# A minibinder against a cyanobacterial tetratricopeptide repeat protein

The starting design was an 80-residue, three-helix minibinder set against a tetratricopeptide repeat domain protein from Cyanobacteriota. All complexes here were modeled, and all binding outcomes are predictions drawn from those models, not measurements.

Target sequence: MLLTFIFYQYQTVYRLAGRNEEAIAAYDQALQIKPDDPSAYYNKACAYSLQNQIELALENLQKAIQLDPEKYRELAKTDSDFDNIRHDPRFQALIQ

Starting binder: NELSPEVEARFRRNLEKQLRVAPSEDPEAVEVQFRVLIEGSREAARLGMTEEQQVDYAIPKVKPALVEYGKEKMARDAAQ

Computed backbone of the complex, before any changes:
Amino acid sequence: MLLTFIFYQYQTVYRLAGRNEEAIAAYDQALQIKPDDPSAYYNKACAYSLQNQIELALENLQKAIQLDPEKYRELAKTDSDFDNIRHDPRFQALIQ
Amino acid sequence: NELSPEVEARFRRNLEKQLRVAPSEDPEAVEVQFRVLIEGSREAARLGMTEEQQVDYAIPKVKPALVEYGKEKMARDAAQ
Repeated sequence: MLLTFIFYQYQTVYRLAGRNEEAIAAYDQALQIKPDDPSAYYNKACAYSLQNQIELALENLQKAIQLDPEKYRELAKTDSDFDNIRHDPRFQALIQ
Repeated sequence: NELSPEVEARFRRNLEKQLRVAPSEDPEAVEVQFRVLIEGSREAARLGMTEEQQVDYAIPKVKPALVEYGKEKMARDAAQ
């Protein structure tokens, strides 16, 4: 319990530090602990968007919205991490 | 030599966003990590490190702090 808590929480450090590539790897590990964690998918989408990897960003954002549409659709509307792809019609369709 | 205000503002924006994205997680554990990142980066800045070096210096300090926080949390939960 303590070890799984530490492993899950420690992966947040890369998000806080702005280390996008390490953060993506850490979120993949978090999904092995909690496979349907919508926050991990949402954070991956943000990191991919910041890397200008639009298809991966959209795929992960879609998954987060599927798991908790009310929360993540609203968050994505104003989240500046998606400014790179905000104009894309696929992004607009996800946040309708 | 001190931590740049721009780096500190970036860490703070990332903290506030993480707390919105995952409010069901342990927000105190997120804040512990933020504080260790800030304090470690300030220490590295005083030592003359670059901004990238400051972050690399601070990140390894986070896990021991989480271990201590986790032990304290478990002790608090057991006492209730």

Binder helices 2 and 3 lay along the target's largely hydrophobic N-terminal helix, with helix 3 running from target Arg19 to Leu2. Binder helix 1 reached across to target Tyr42, Lys71 and the acidic pair Asp79 and Asp81. Each mutant was compared with its parent, the best design up to that point.

## Along the target's first helix and the Arg19 loop

The first mutant was p.Phe11Tyr/p.Glu52Arg. Binder Phe11 had rested on target Ala17, while Glu52 had no steady partner. The pair was predicted to be advantageous and became the parent. Tyr11 kept the Ala17 contact, and Arg52 hydrogen-bonded through its backbone to target Arg19, despite their like charges. Neither substitution could be credited separately.

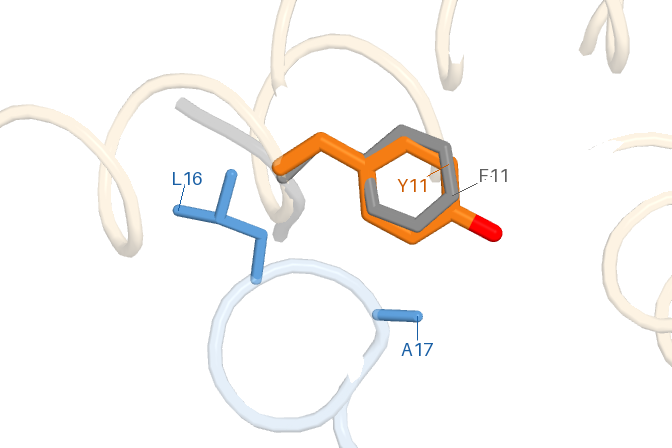
The p.Phe11Tyr site by target Leu16 and Ala17, with the old side chain gray, the new one orange and target residues blue. These views use one predicted model apiece and draw its polar contacts as dashes; some don't hold up in repeat predictions, and the text doesn't count them.

In p.Ala29Gly, binder helix 2 lost a methyl group that had touched target Gln9. The mutant was expected to be a weaker binder. Gly29 hardly reached Gln9, and glycine's flexibility may also have loosened the helix.

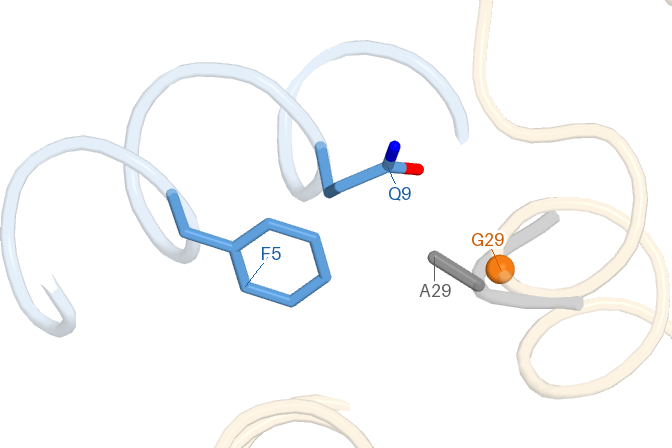
The p.Ala29Gly site with target Phe5 and Gln9.

The substitution p.Arg52Tyr replaced the binder's positive charge beside target Arg19. It was predicted to be tolerated, without gain, so the parent stayed. Tyr52 lay against Arg19 but lacked the backbone hydrogen bond, suggesting that arginine itself was not essential here.

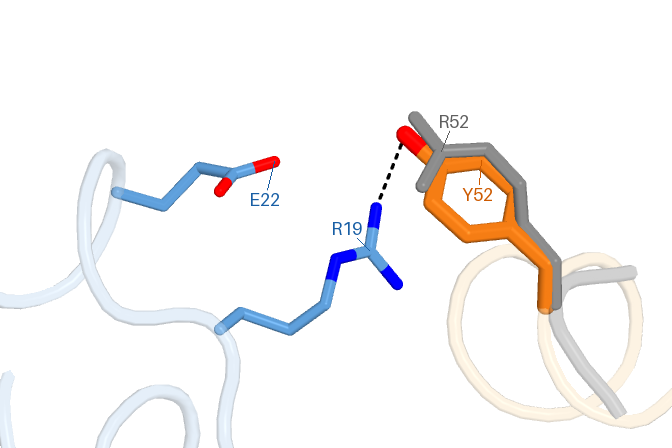
The p.Arg52Tyr site with target Arg19 and Glu22.

Next came p.Val55Gln/p.Lys63Val, in binder helix 3. Val55 had contacted target Ala17 and Arg19, and Lys63 target Tyr10. This mutant was expected to be a stronger binder and was carried forward. Gln55 kept both contacts and added hydrogen bonds to the Ala17 backbone and to Arg19, while Val63 still met Tyr10. An amide plausibly suited the polar end of the target helix, and valine the aromatic ring, though their shares were not separated.

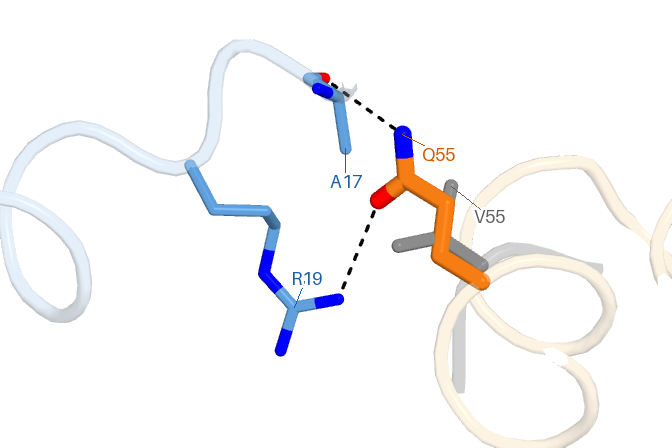
The p.Val55Gln site with target Ala17 and Arg19.

## The end of binder helix 1 and the edges of the interface

In p.Val21Arg/p.Val67Ile, two binder valines changed. Val21 had sat against target Ser39 and Tyr42, its backbone hydrogen-bonded to target Lys71 and Tyr72; Val67 had touched target Ile6. The combination was predicted to be damaging. Ile67 kept its contact, but Arg21 gave up the backbone bonds and formed salt bridges with target Asp79 and Asp81, close to the positive target Arg15. Binder Lys17 lost its bridge to Asp79, so the arginine may have competed with it.

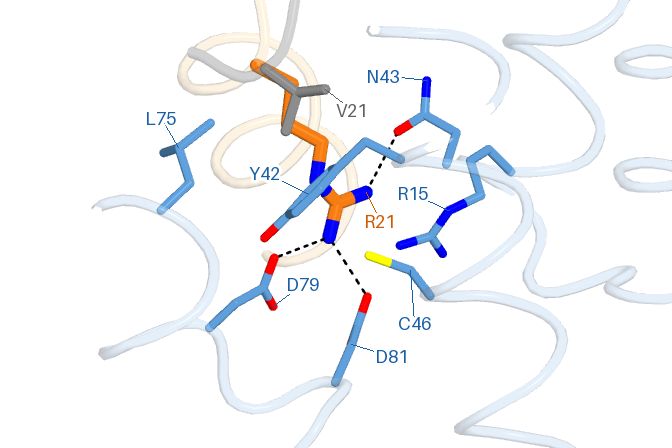
The p.Val21Arg site with target Arg15, Tyr42, Asp79 and Asp81.

The mutant p.Pro23Tyr/p.Arg52Gln altered a loop proline touching target Lys71 and the arginine lying against target Arg19. Predicted binding was about unchanged, and the parent was retained. Tyr23 found target Pro38, Asp68 and Tyr72, whereas Gln52 only grazed Arg19. Gains and losses may have canceled.

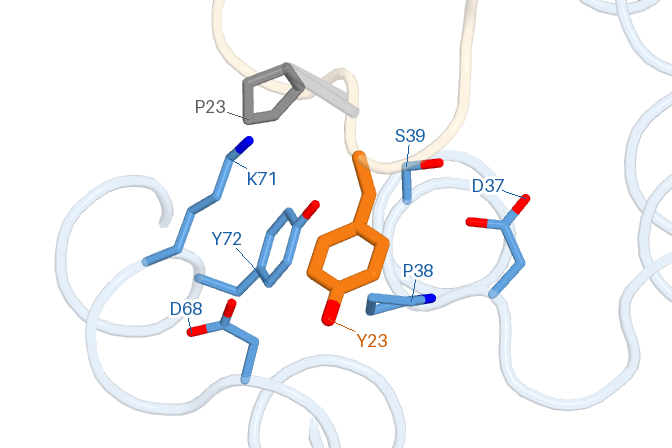
The p.Pro23Tyr site with target Pro38, Asp68, Lys71 and Tyr72, the old binder overlaid on the new pose.

Before p.Phe34Tyr/p.Asp56Asn, binder Phe34 had touched target Leu16, and Asp56 had formed a salt bridge with target Arg19. The pair was predicted to be tolerated but did not displace the parent. Both new residues made only faint contact. The salt bridge thus seemed dispensable, perhaps because binder Gln55 already engaged Arg19.

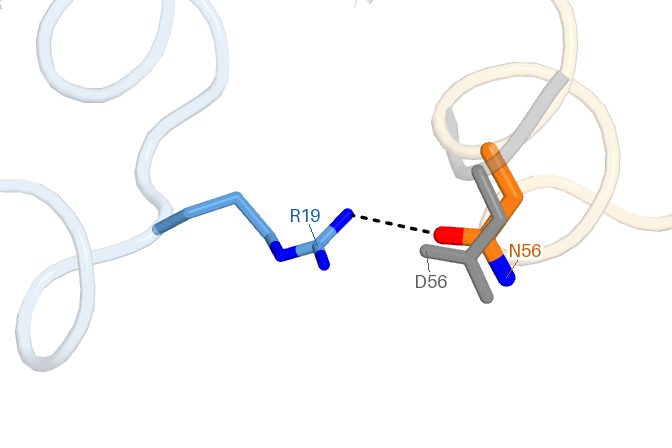
The p.Asp56Asn site with target Arg19.

The substitution p.Pro27Arg fell early in binder helix 2, where the proline had no steady target contact. It was predicted to be advantageous, giving a new parent. Arg27 had no steady contact either. Elsewhere, binder Lys17, Gln18 and Arg20 gained contacts with target Asp79, Leu16 and Leu75, respectively, while Pro23 left target Lys71. The effect was presumably indirect, and the contacts did not establish its cause.

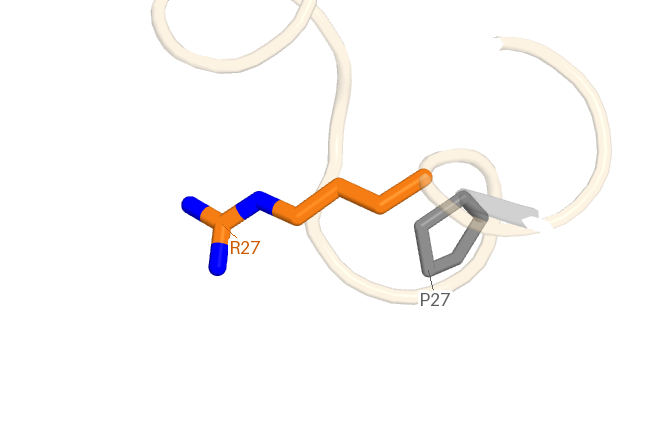
The p.Pro27Arg site, with no target residue near enough to be drawn.

## The pocket by target Tyr42

In p.Leu15Phe/p.Val21Ile, binder Leu15 had only brushed target Leu16, while Val21 occupied its site by target Ser39 and Tyr42. The mutant was expected to bind about as well as the parent, which stayed. Phe15 remained marginal. Ile21 preserved valine's contacts and both backbone bonds and added target Asn43, probably because it shares valine's β-branched shape.

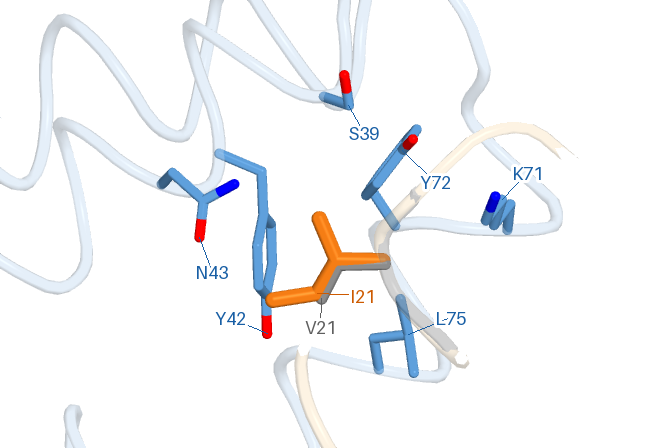
The p.Val21Ile site with target Ser39, Tyr42, Asn43, Lys71 and Tyr72.

The mutant p.Val21Glu/p.Leu66Ser changed the same valine along with binder Leu66, which had covered target Ile6, Gln9 and Tyr10. It was predicted to be severely damaging. Glu21 formed a salt bridge with target Arg15, but sat near the negative target Asp79 and lost the backbone bonds. Ser66 hydrogen-bonded to Gln9 and touched target Phe5 while abandoning Ile6 and Tyr10. The new polar bonds apparently could not repay the lost hydrophobic packing.

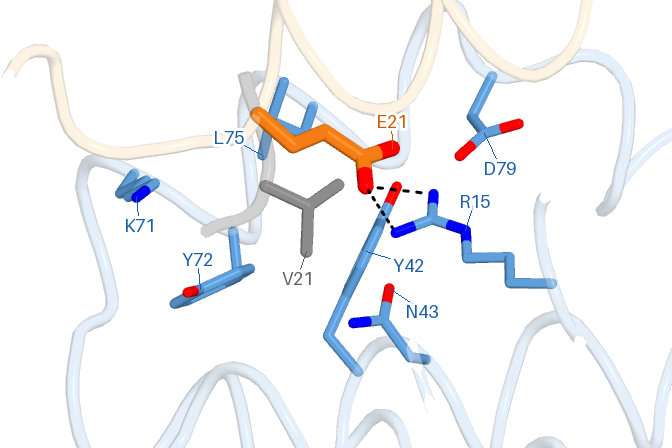
The p.Val21Glu site with target Arg15, Tyr42, Leu75 and Asp79.

With p.Val21Phe, the valine against target Ser39 and Tyr42 was changed alone. The result was expected to be a much weaker binder. Phe21 touched target Tyr42, Leu75 and Asp79 but lost Ser39 and the backbone bond to Tyr72. Binder Arg20 and Ala22 also lost their backbone bonds to target Lys71. Hydrophobicity alone seemed insufficient: the ring probably pushed this stretch of backbone out of position.

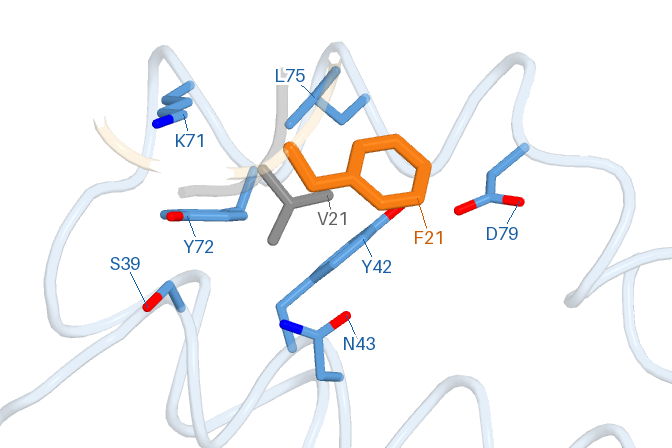
The p.Val21Phe site with target Ser39, Tyr42, Lys71, Tyr72, Leu75 and Asp79.

## The hydrophobic face and the neighboring charged patch

In p.Leu37Ala/p.Tyr69Phe, binder Leu37 had lain against target Leu16 and Ala17, and Tyr69 against target Phe5. The pair was predicted to be damaging. Phe69 kept its contact, whereas Ala37 merely skimmed target Val13. The shortened side chain was the likelier cause, leaving hydrophobic surface uncovered.

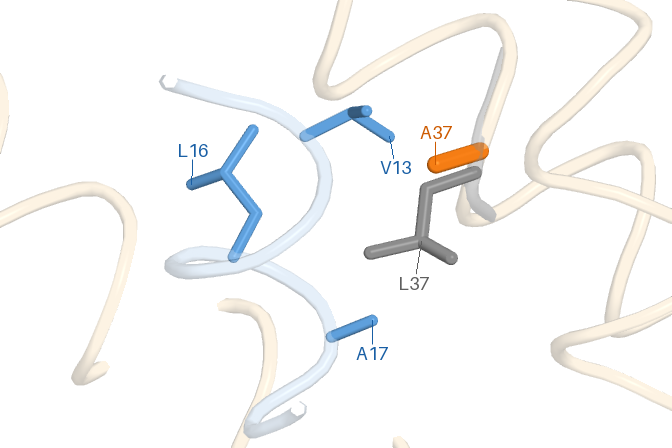
The p.Leu37Ala site with target Val13, Leu16 and Ala17.

The substitution p.Gln18Gly removed a binder side chain that had contacted target Arg15 and Leu16 and hydrogen-bonded to target Asn43. It was predicted to be tolerated, with no gain to carry forward. Gly18 kept only a trace of contact with Arg15, so glutamine's interactions apparently contributed little on balance.

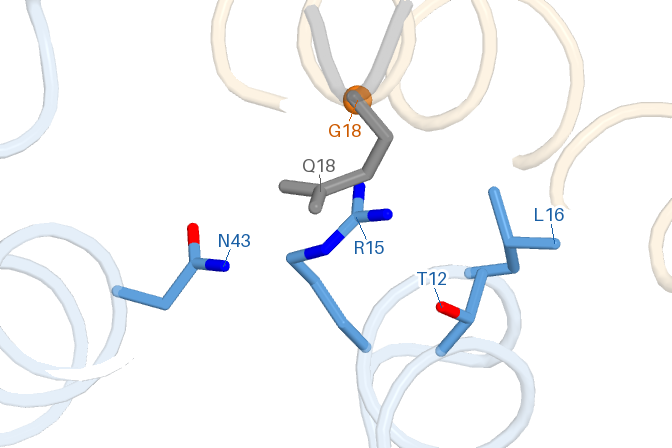
The p.Gln18Gly site with target Arg15, Leu16 and Asn43.

Then came p.Lys17Tyr/p.Pro60Val. Binder Lys17 had bridged target Asp79 and Asp81, near target Arg15, while Pro60 scarcely met target Tyr10. A much weaker binder was predicted. Tyr17 made only glancing contacts, and Val60 no steady ones. Losing both salt bridges was the likeliest reason, although replacing the proline could also have altered helix 3.

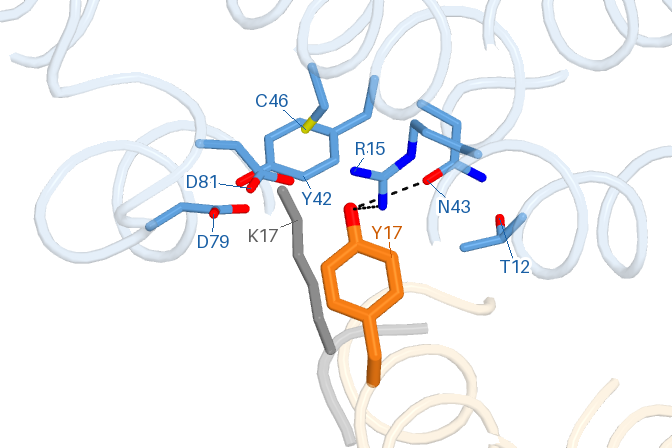
The p.Lys17Tyr site with target Arg15, Tyr42, Asp79 and Asp81.

The mutant p.Val21Met/p.Leu37Val changed the binder residues facing target Ser39 and Tyr42, and target Leu16 and Ala17, respectively. It was predicted to be highly damaging. Met21 touched target Tyr42 and Asn43, but of the backbone bonds from binder residues 20–22, only its own to target Lys71 survived. Val37 lost both of leucine's contacts. A long, unbranched residue at 21 and a short one at 37 may each have contributed.

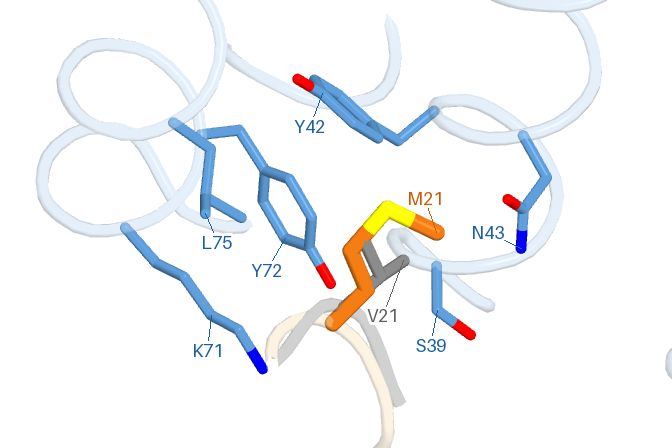
The p.Val21Met site with target Ser39, Tyr42, Asn43, Lys71 and Tyr72.

In p.Ile59Leu/p.Leu66Phe, binder Ile59 had contacted target Val13 and Tyr14, and Leu66 target Ile6, Gln9 and Tyr10. This mutant was expected to be a weaker binder. Both replacements kept the same partners, so their contacts did not explain the loss; a poorer fit in shape was one possibility.

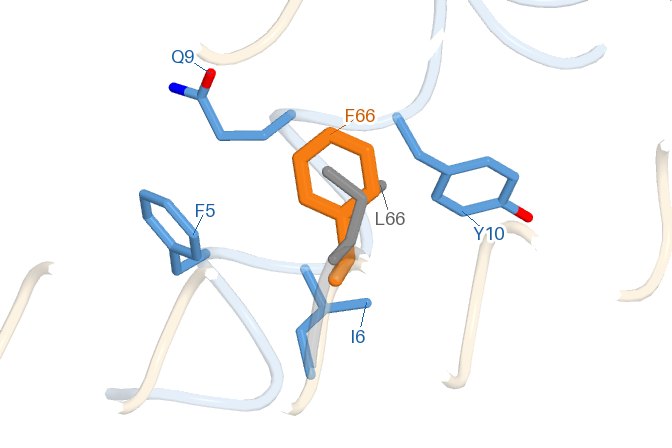
The p.Leu66Phe site with target Phe5, Ile6, Gln9 and Tyr10.

## What the target favored

The best design carried p.Phe11Tyr/p.Pro27Arg/p.Glu52Arg/p.Val55Gln/p.Lys63Val. It was expected to be a far stronger binder than the start, and its interface was modeled with confidence.

Final binder: NELSPEVEARYRRNLEKQLRVAPSEDREAVEVQFRVLIEGSREAARLGMTERQQQDYAIPKVVPALVEYGKEKMARDAAQ

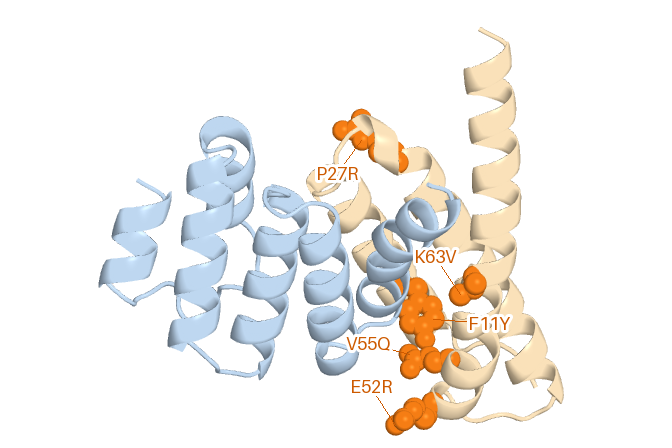
The final complex, with the target pale blue, the binder pale orange and the side chains that differ from the start as orange spheres.

The predictions favored a compact, β-branched residue at binder position 21, valine or isoleucine, with the surrounding backbone bonded to target Lys71 and Tyr72. They also favored Lys17 facing the target's acidic pair and close hydrophobic packing along the target's first helix from binder Ala29, Leu37, Ile59, Val63 and Leu66. Binder Gln55 appeared to suit the end of that helix, and Arg27 helped without steady contact. Binder positions 18, 52 and 56 were permissive.

The predictions disfavored aromatic, charged or long unbranched residues at binder position 21, an aromatic in place of Lys17, smaller residues at 29 or 37, and serine or phenylalanine at 66. Of these, only p.Val21Phe and p.Ala29Gly were tested alone, so the rest remained inferences from paired substitutions.